Antibody mutations against a bacterial Cro/CI family-related regulator

The target is a bacterial transcription regulator, a Cro/CI family-related protein.

Target sequence: MPVDEPHRVLCHLDDLLERRGMTLAALADAVGVTVVNLSVLKNNRAKAVRFSTLTAICEALDCAVGELFTIAPE

Starting antibody, numbered sequentially along each chain: VH: EVKLQESGGGLVQPGGSLKLSCATSGFTISDYYMYWVRQTPEKRLEWVAYITGLLGLKYYPDTVKGRFTISRDNAKNTLYLQMSRLKSEDTAMYYCARKDPVTRKLYWGQGTTVTVSS VL: DIVLTQSPSSLSASLGDTITITCHASQNVYNYLSWYQQKPGNIPKLLIYKASNLNTGVPSRFSGSGSGTGFTLTISSLQPEDIATYYCQQDDGGPLTFGGGTKLEIK

Folding the sequences together gives this model.
């Protein structure tokens, strides 16, 4: 039986934005993506993220990829 | 070998302007977060600007926002701090620093002195 | 912004003593805390990074501990060359903040 395309990747964008004092809109502008695209990522609804976008997000937030994403336990 | 050397400090009157330079070698400046940090006569250390590596985003504390501008010339591997509307409170030793992306270690230059006095 | 509070602001100790300096962060900085030594007339020198990692070339009598909001620098077997001011510094990302410094004198 194919498993529904759920994933256990948790995005910590909300926590990182708060820690940096940065708005979602400011991050979107800095990275060059739409607020809607970041909101999808923030709410764990994204199916994919380009590595170039991932790099830009982590640079703008001054964080490691592993701080942005973790794998939730079952 | 990582090297950072600041220049351009001096004596300036209140309301004046000054541009600091930081010549770097041993690394590609656009790969790193670069900072300007100052040490006041009271020996307090404080950050006054930084620029991110890839994106070149620029950030300032409220105390200098609108008066200071960080910039870089990637071809010359040089960091700059343009200071305007200088106040006596801006009197300090100014350092440039490189932050390692993994360890977060700061590598410091030798500093250049800025004195704002009538 | 994150405020770092160092304690004490100054202290006087004897050669061979073990001393501690504390640094309190106003919010969680995880382990992103460094310790610097600054001798008169010199630039700040990194001693400890990521709370507990000894920087290359730093004597093992220096050690760091802590996480979250509370951090400690320990100097054992105090030597004459340890006369300096010590600073903590946080880097939880982006802005850097520094403690007010601890001036160490040897009796």
């Amino acid at each position: 039986m194919p498993v529904d395309e759920p994933h256990r990747v948790l995005c910590h964008l909300d926590d990182l934005l708060e820690r940096r004092g940065m708005t979602l809109a400011a991050l979107a502008d800095a990275v060059g993506v739409t607020v809607v695209n970041l909101s999808v990522l923030k709410n764990n609804r994204a199916k994919a993220v380009r590595f170039s976008t991932l790099t830009a997000i982590c640079e703008a937030l001054d964080c490691a990829v592993g701080e942005l994403f973790t794998i939730a336990p079952e | 070998e990582v090297k950072l050397q600041e220049s351009g400090g001096g004596l300036v009157q209140p309301g004046g302007s000054l541009k600091l330079s930081c010549a770097t070698s041993g690394f590609t400046i656009s790969d790193y977060y670069m900072y300007w940090v100052r040490q006041t006569p009271e020996k307090r250390l404080e950050w006054v600007a930084y620029i991110t590596g890839l994106l070149g985003l620029k950030y300032y504390p409220d105390t200098v926002k609108g008066r200071f501008t960080i910039s870089r010339d990637n071809a010359k591997n040089t960091l700059y701090l343009q200071m305007s509307r200088l106040k006596s409170e801006d009197t300090a030793m100014y350092y440039c620093a490189r932050k390692d992306p993994v360890t977060r270690k700061l590598y410091w230059g030798q500093g250049t002195t800025v004195t704002v006095s009538s | 912004d994150i405020v770092l509070t160092q304690s004490p602001s100054s202290l006087s100790a004897s050669l061979g003593d073990t001393i501690t300096i504390t640094c309190h962060a106003s919010q969680n900085v995880y382990n992103y805390l460094s310790w610097y030594q600054q001798k008169p007339g010199n630039i700040p020198k990194l001693l400890i990074y990521k709370a507990s990692n000894l920087n290359t070339g730093v004597p093992s009598r220096f050690s760091g501990s802590g996480s979250g909001t509370g951090f400690t620098l320990t100097i054992s077997s105090l030597q004459p060359e340890d006369i300096a001011t010590y600073y903590c510094q946080q880097d939880d990302g982006g802005p850097l903040t520094f403690g007010g410094g601890t001036k160490l004198e040897i009796k």

All structures and mutation effects described here are inferred by computer prediction, and none is measured.

Round 1 pairs heavy-chain L55Y with light-chain G93L, and the variant is predicted to bind more weakly. Heavy-chain L55, in CDR-H2, rests against the target's helical A56, E59 and A60, while light-chain G93, in CDR-L3, only grazes target R20 and D62. The variant has no reliable pose. Either larger side chain could crowd the interface, so the starting antibody remains the working design.

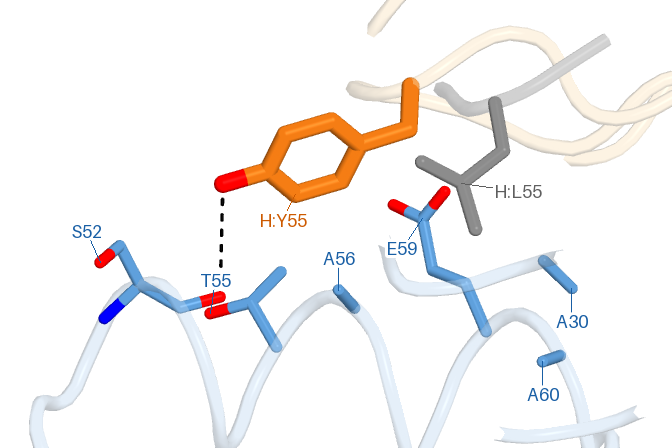
Heavy-chain L55Y near target A56, E59 and A60, with the old side chain gray, the new one orange and target residues blue. Throughout, dashed lines are the polar contacts of just the one model drawn; only those that persist from model to model count as bonds in the text.

Round 2 tries heavy-chain L55G alone and gives a much poorer predicted binder, again without a dependable pose. Glycine removes the hydrophobic side chain that covers target A56 and A60. It also loosens a backbone that hydrogen-bonds to target E59, and both effects may matter. Leucine stays.

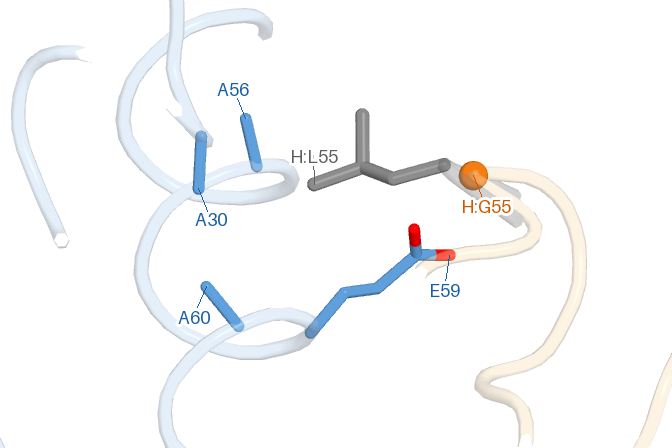
Heavy-chain L55G beside target A30, A56, E59 and A60.

With heavy-chain G53M in round 3, the antibody is predicted to bind much more tightly. Methionine keeps glycine's backbone hydrogen bond to target E59 and adds packing against that residue. Elsewhere, heavy-chain T52 gains a hydrogen bond to target E59, heavy-chain Y59 settles against target M22, and the light-chain N28 backbone bonds to target R19. Replacing a flexible glycine may steady CDR-H2 around the glutamate. This becomes the working design.

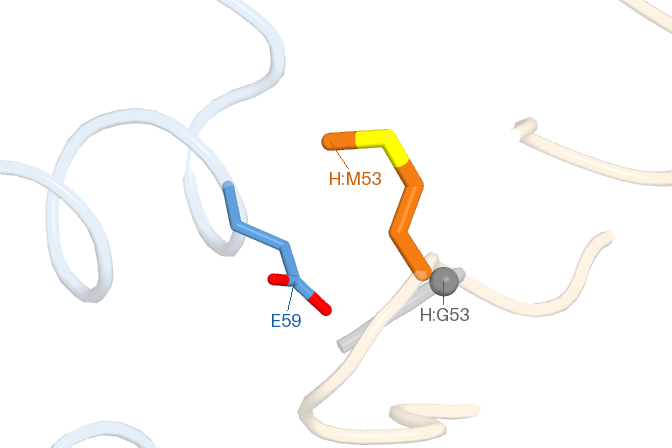
Heavy-chain G53M beside target E59.

Round 4, heavy-chain L54I, leaves predicted binding about the same. Both residues hydrogen-bond to target E59 through the backbone, which suggests that side-chain shape matters little at this CDR-H2 position. The mutation is not kept.

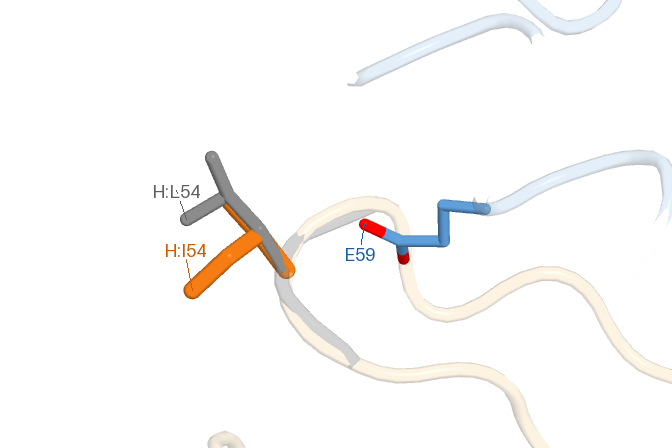
Heavy-chain L54I beside target E59.

Round 5 combines heavy-chain Y35G/K99G, and the result is expected to be a far weaker binder. Y35, in CDR-H1, hardly reaches the target's loop residue D62, whereas K99, in CDR-H3, forms a salt bridge with it. No reliable pose emerges. Losing that charge pair is a plausible cause, but removing the tyrosine could also hollow out the antibody. Both are discarded.

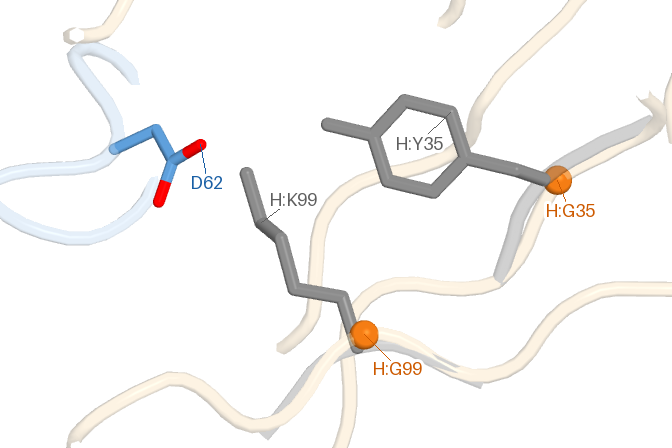
Heavy-chain Y35G/K99G near target D62, with the variant laid onto the earlier design's pose.

In round 6, light-chain Y30R makes little difference to predicted binding. The CDR-L1 tyrosine only brushes target D15 and R19. Arginine packs against R19 and forms a salt bridge with target E67, but brings positive charge close to target R19 and R20. Heavy-chain R104 meanwhile trades target E67 for D62, and light-chain G94 loses its backbone bond to D62. Gains and losses appear to cancel, and tyrosine stays.

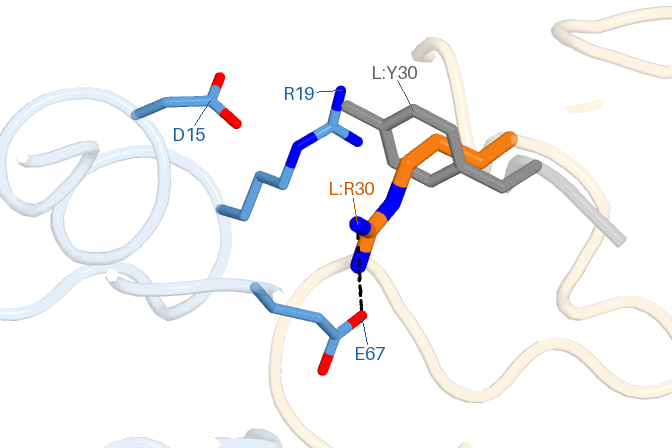
Light-chain Y30R among target D15, R19 and E67.

Heavy-chain T52H, in round 7, is predicted to bind far more weakly. The small CDR-H2 threonine both touches target E59 and hydrogen-bonds to it. Histidine yields no trustworthy pose, perhaps because its ring cannot offer a hydrogen bond from the same confined space. The working design is unchanged.

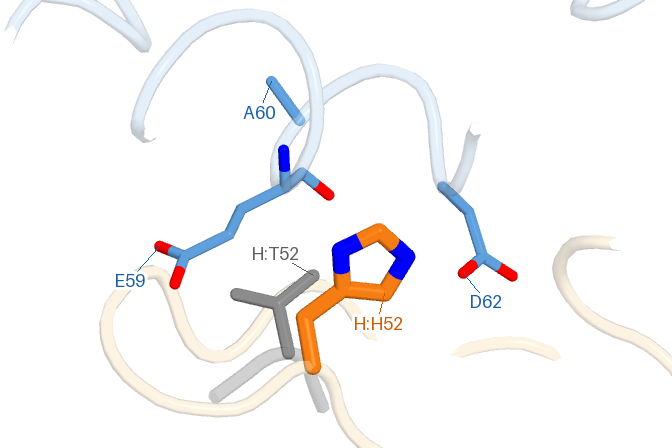
Heavy-chain T52H near target E59, A60 and D62.

Round 8 joins heavy-chain Y33S to light-chain Y32E, producing a much poorer predicted binder. Heavy-chain Y33, in CDR-H1, lies against target E59 and D62 and hydrogen-bonds to the E59 backbone. Light-chain Y32, in CDR-L1, packs against and hydrogen-bonds to target E67. The variant cannot be placed reliably. Serine lacks tyrosine's reach and glutamate would face another acid, so either could be responsible. Both tyrosines stay.

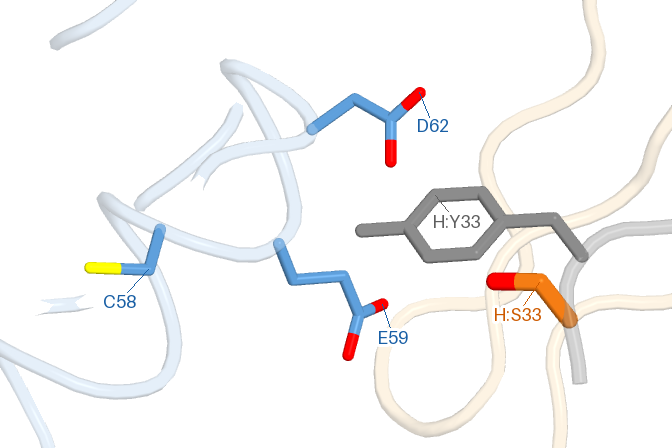
Heavy-chain Y33S near target C58, E59 and D62.

Round 9 tests light-chain D92R/G93I, which is expected to be a weaker binder. D92, in CDR-L3, forms salt bridges with target R19 and R20; arginine loses them and puts like charge beside R19. Isoleucine makes only glancing contacts. Heavy-chain R104 again swaps target E67 for D62, heavy-chain Y33 stops packing against target E59, and light-chain N28 loses its bond to target R19. Repulsion is a reasonable suspect, though the added bulk may contribute. Neither is kept.

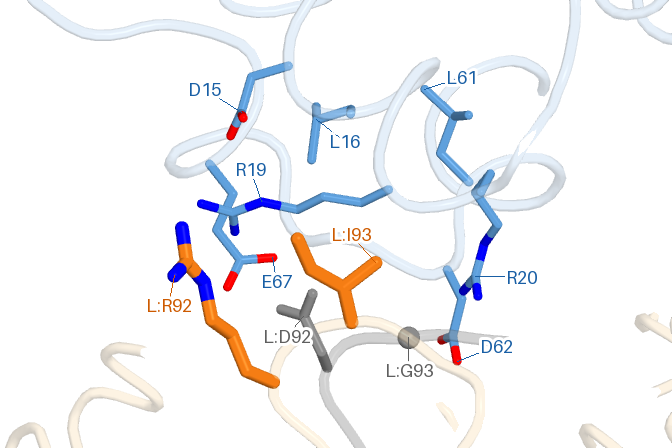
Light-chain D92R/G93I near target R19, R20, D62 and E67.

Predicted binding is essentially unchanged by heavy-chain Y59H in round 10. The CDR-H2 tyrosine leans on target M22, which the smaller histidine scarcely reaches. That contact seems to contribute little, and the working design stands.

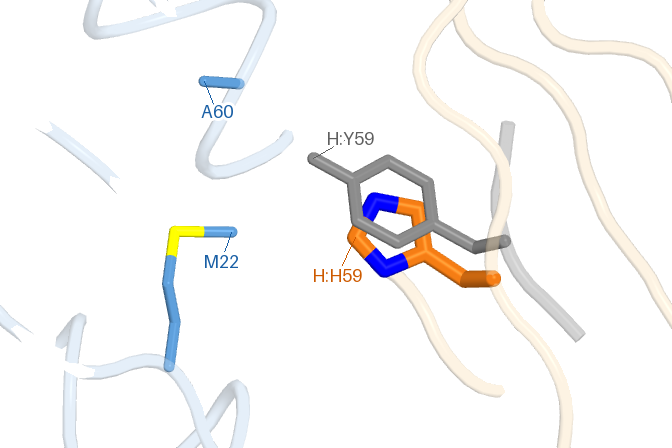
Heavy-chain Y59H near target M22 and A60.

Round 11 makes heavy-chain T52A, and the antibody is predicted to bind much more weakly. Alanine still packs against target E59 but has no hydroxyl to bond with it. Together with round 7, this suggests that the position needs a compact, well-placed hydrogen-bond donor. Threonine is retained.

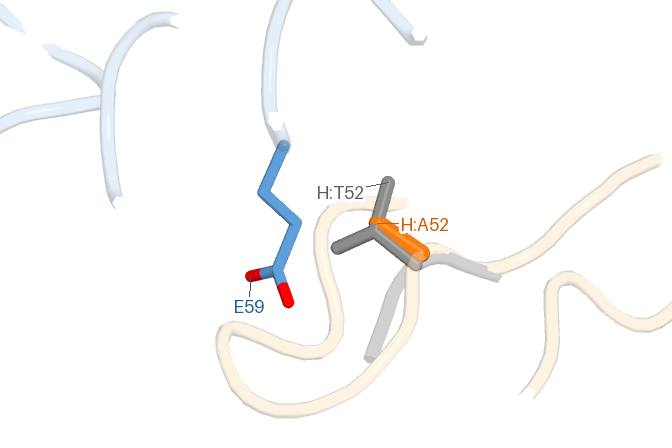
Heavy-chain T52A beside target E59.

In round 12, heavy-chain L57E/light-chain G93Y is a far poorer predicted binder, with no dependable pose. Heavy-chain L57, in CDR-H2, covers target A30 and A60, a nonpolar surface that offers glutamate no charged partner. Tyrosine also adds bulk where light-chain G93 skims target R20 and D62. The effects cannot be separated, and both are dropped.

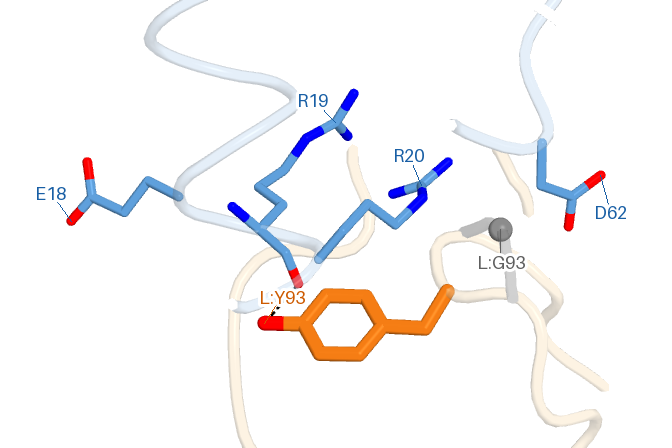
Light-chain G93Y near target E18, R19, R20 and D62.

Round 13 introduces heavy-chain Y50R/L54K, both in CDR-H2, and the pair is predicted to bind more tightly. Y50 has no consistent target contact, and arginine only just reaches target D62. Lysine preserves the backbone bond to target E59. These contacts hardly explain the gain, although extra positive charge near two acids may help. Both mutations enter the working design.

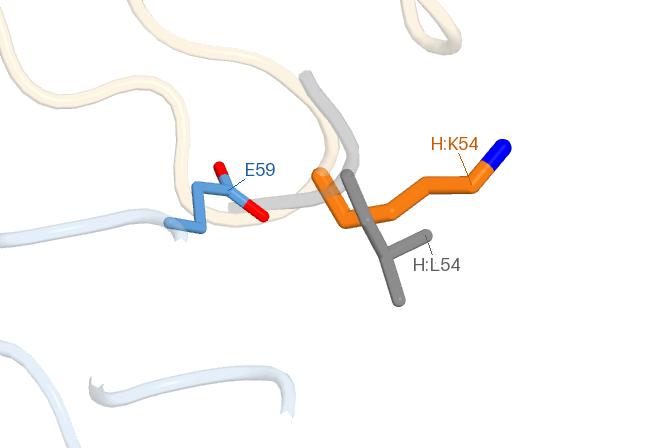
Heavy-chain L54K beside target E59.

Heavy-chain Y59E/K99R follows in round 14 and is expected to be a stronger binder. Glutamate gives up the contact with target M22, while arginine maintains the salt bridge to target D62. Heavy-chain R50 now packs against D62 and forms its own salt bridge, and heavy-chain Y33 adds a hydrogen bond to it. A better-surrounded aspartate plausibly explains the gain, though neither mutation can take sole credit. Both are carried forward.

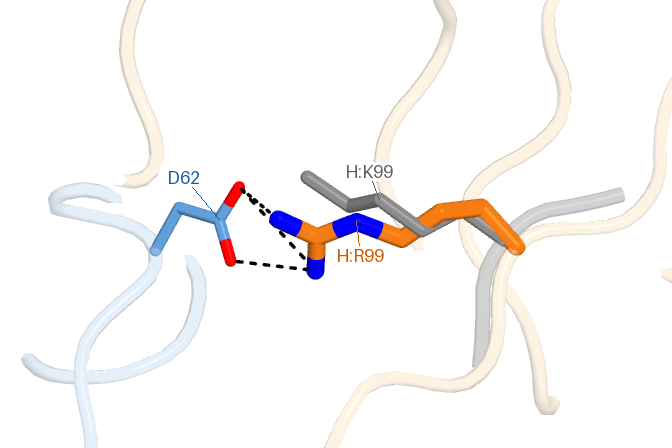
Heavy-chain K99R beside target D62.

Round 15, heavy-chain L55F/R104N, is predicted to bind far more weakly and has no reliable pose. Phenylalanine may fit the shallow surface at target A56 and A60 less well than leucine. Neutral asparagine also cannot replace the salt bridge from R104, in CDR-H3, to target E67. Either could account for the loss, and neither is adopted.

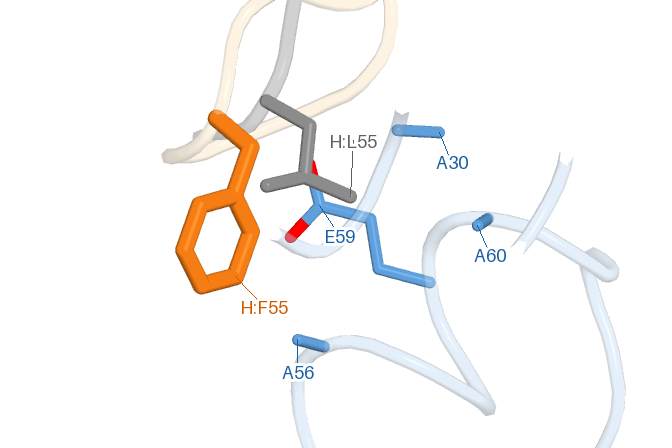
Heavy-chain L55F beside target A30, A56, E59 and A60.

Round 16 tries light-chain D92Q, with about the same predicted binding. Glutamine gives up the salt bridge to target R19 and the backbone bond to R20, but packs against R19 and makes a backbone bond to it. Heavy-chain R104 gains bonds to target D62 while nearing the like-charged R19, and heavy-chain R50 packs less against D62. Negative charge thus seems dispensable at light-chain position 92, although aspartate stays.

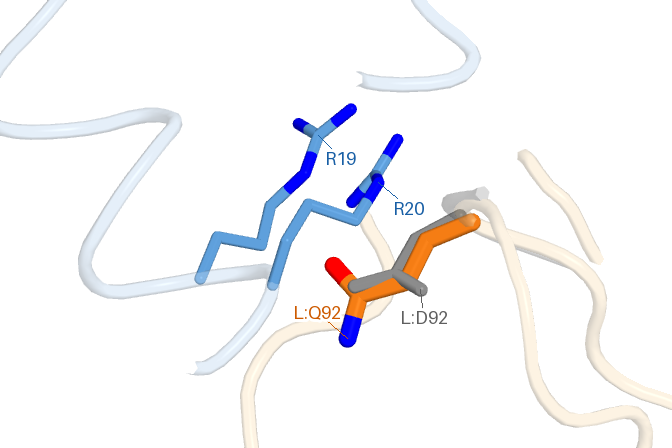
Light-chain D92Q beside target R19 and R20.

The best design overall is the one from round 14, carrying heavy-chain Y50R/G53M/L54K/Y59E/K99R and the original light chain. It has a confidently modelled interface and is predicted to bind far more tightly than the starting antibody.

Final sequence: VH: EVKLQESGGGLVQPGGSLKLSCATSGFTISDYYMYWVRQTPEKRLEWVARITMKLGLKEYPDTVKGRFTISRDNAKNTLYLQMSRLKSEDTAMYYCARRDPVTRKLYWGQGTTVTVSS VL: DIVLTQSPSSLSASLGDTITITCHASQNVYNYLSWYQQKPGNIPKLLIYKASNLNTGVPSRFSGSGSGTGFTLTISSLQPEDIATYYCQQDDGGPLTFGGGTKLEIK

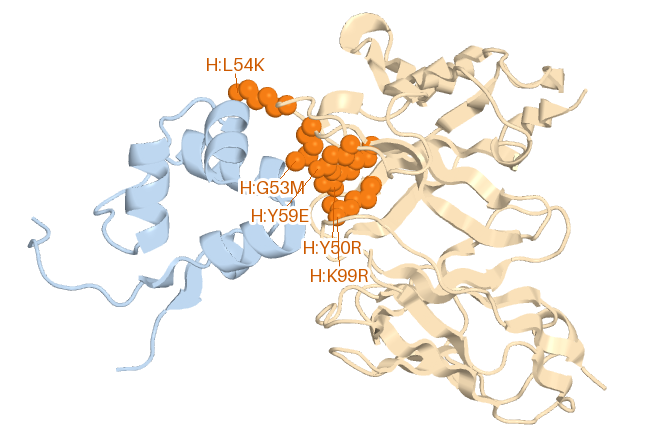
The whole final complex, with the target pale blue, the antibody pale orange and side chains that differ from the start as orange spheres.

The predictions favor a binder centered on target E59 and D62. E59 is best served by the CDR-H2 backbone, a small hydroxyl at heavy-chain T52 and packing from heavy-chain M53. D62 suits positive partners, here heavy-chain R50 and R99, alongside the ring and hydroxyl of heavy-chain Y33. The target's A30, A56 and A60 appear to want aliphatic cover from heavy-chain L55 and L57. Target E67 is met by heavy-chain R104 and light-chain Y32, and target R19 by an acidic or neutral polar residue at light-chain position 92. Heavy-chain positions 54 and 59 and light-chain position 30 look more tolerant.

The clearest changes to avoid are replacing heavy-chain T52 and removing the side chain of heavy-chain L55. With less certainty, because they appear only in pairs, the predictions also disfavor aromatics at heavy-chain position 55, bulk at light-chain position 93, loss of the side chains that engage target D62 and E67, and charge that faces like charge or the alanine patch.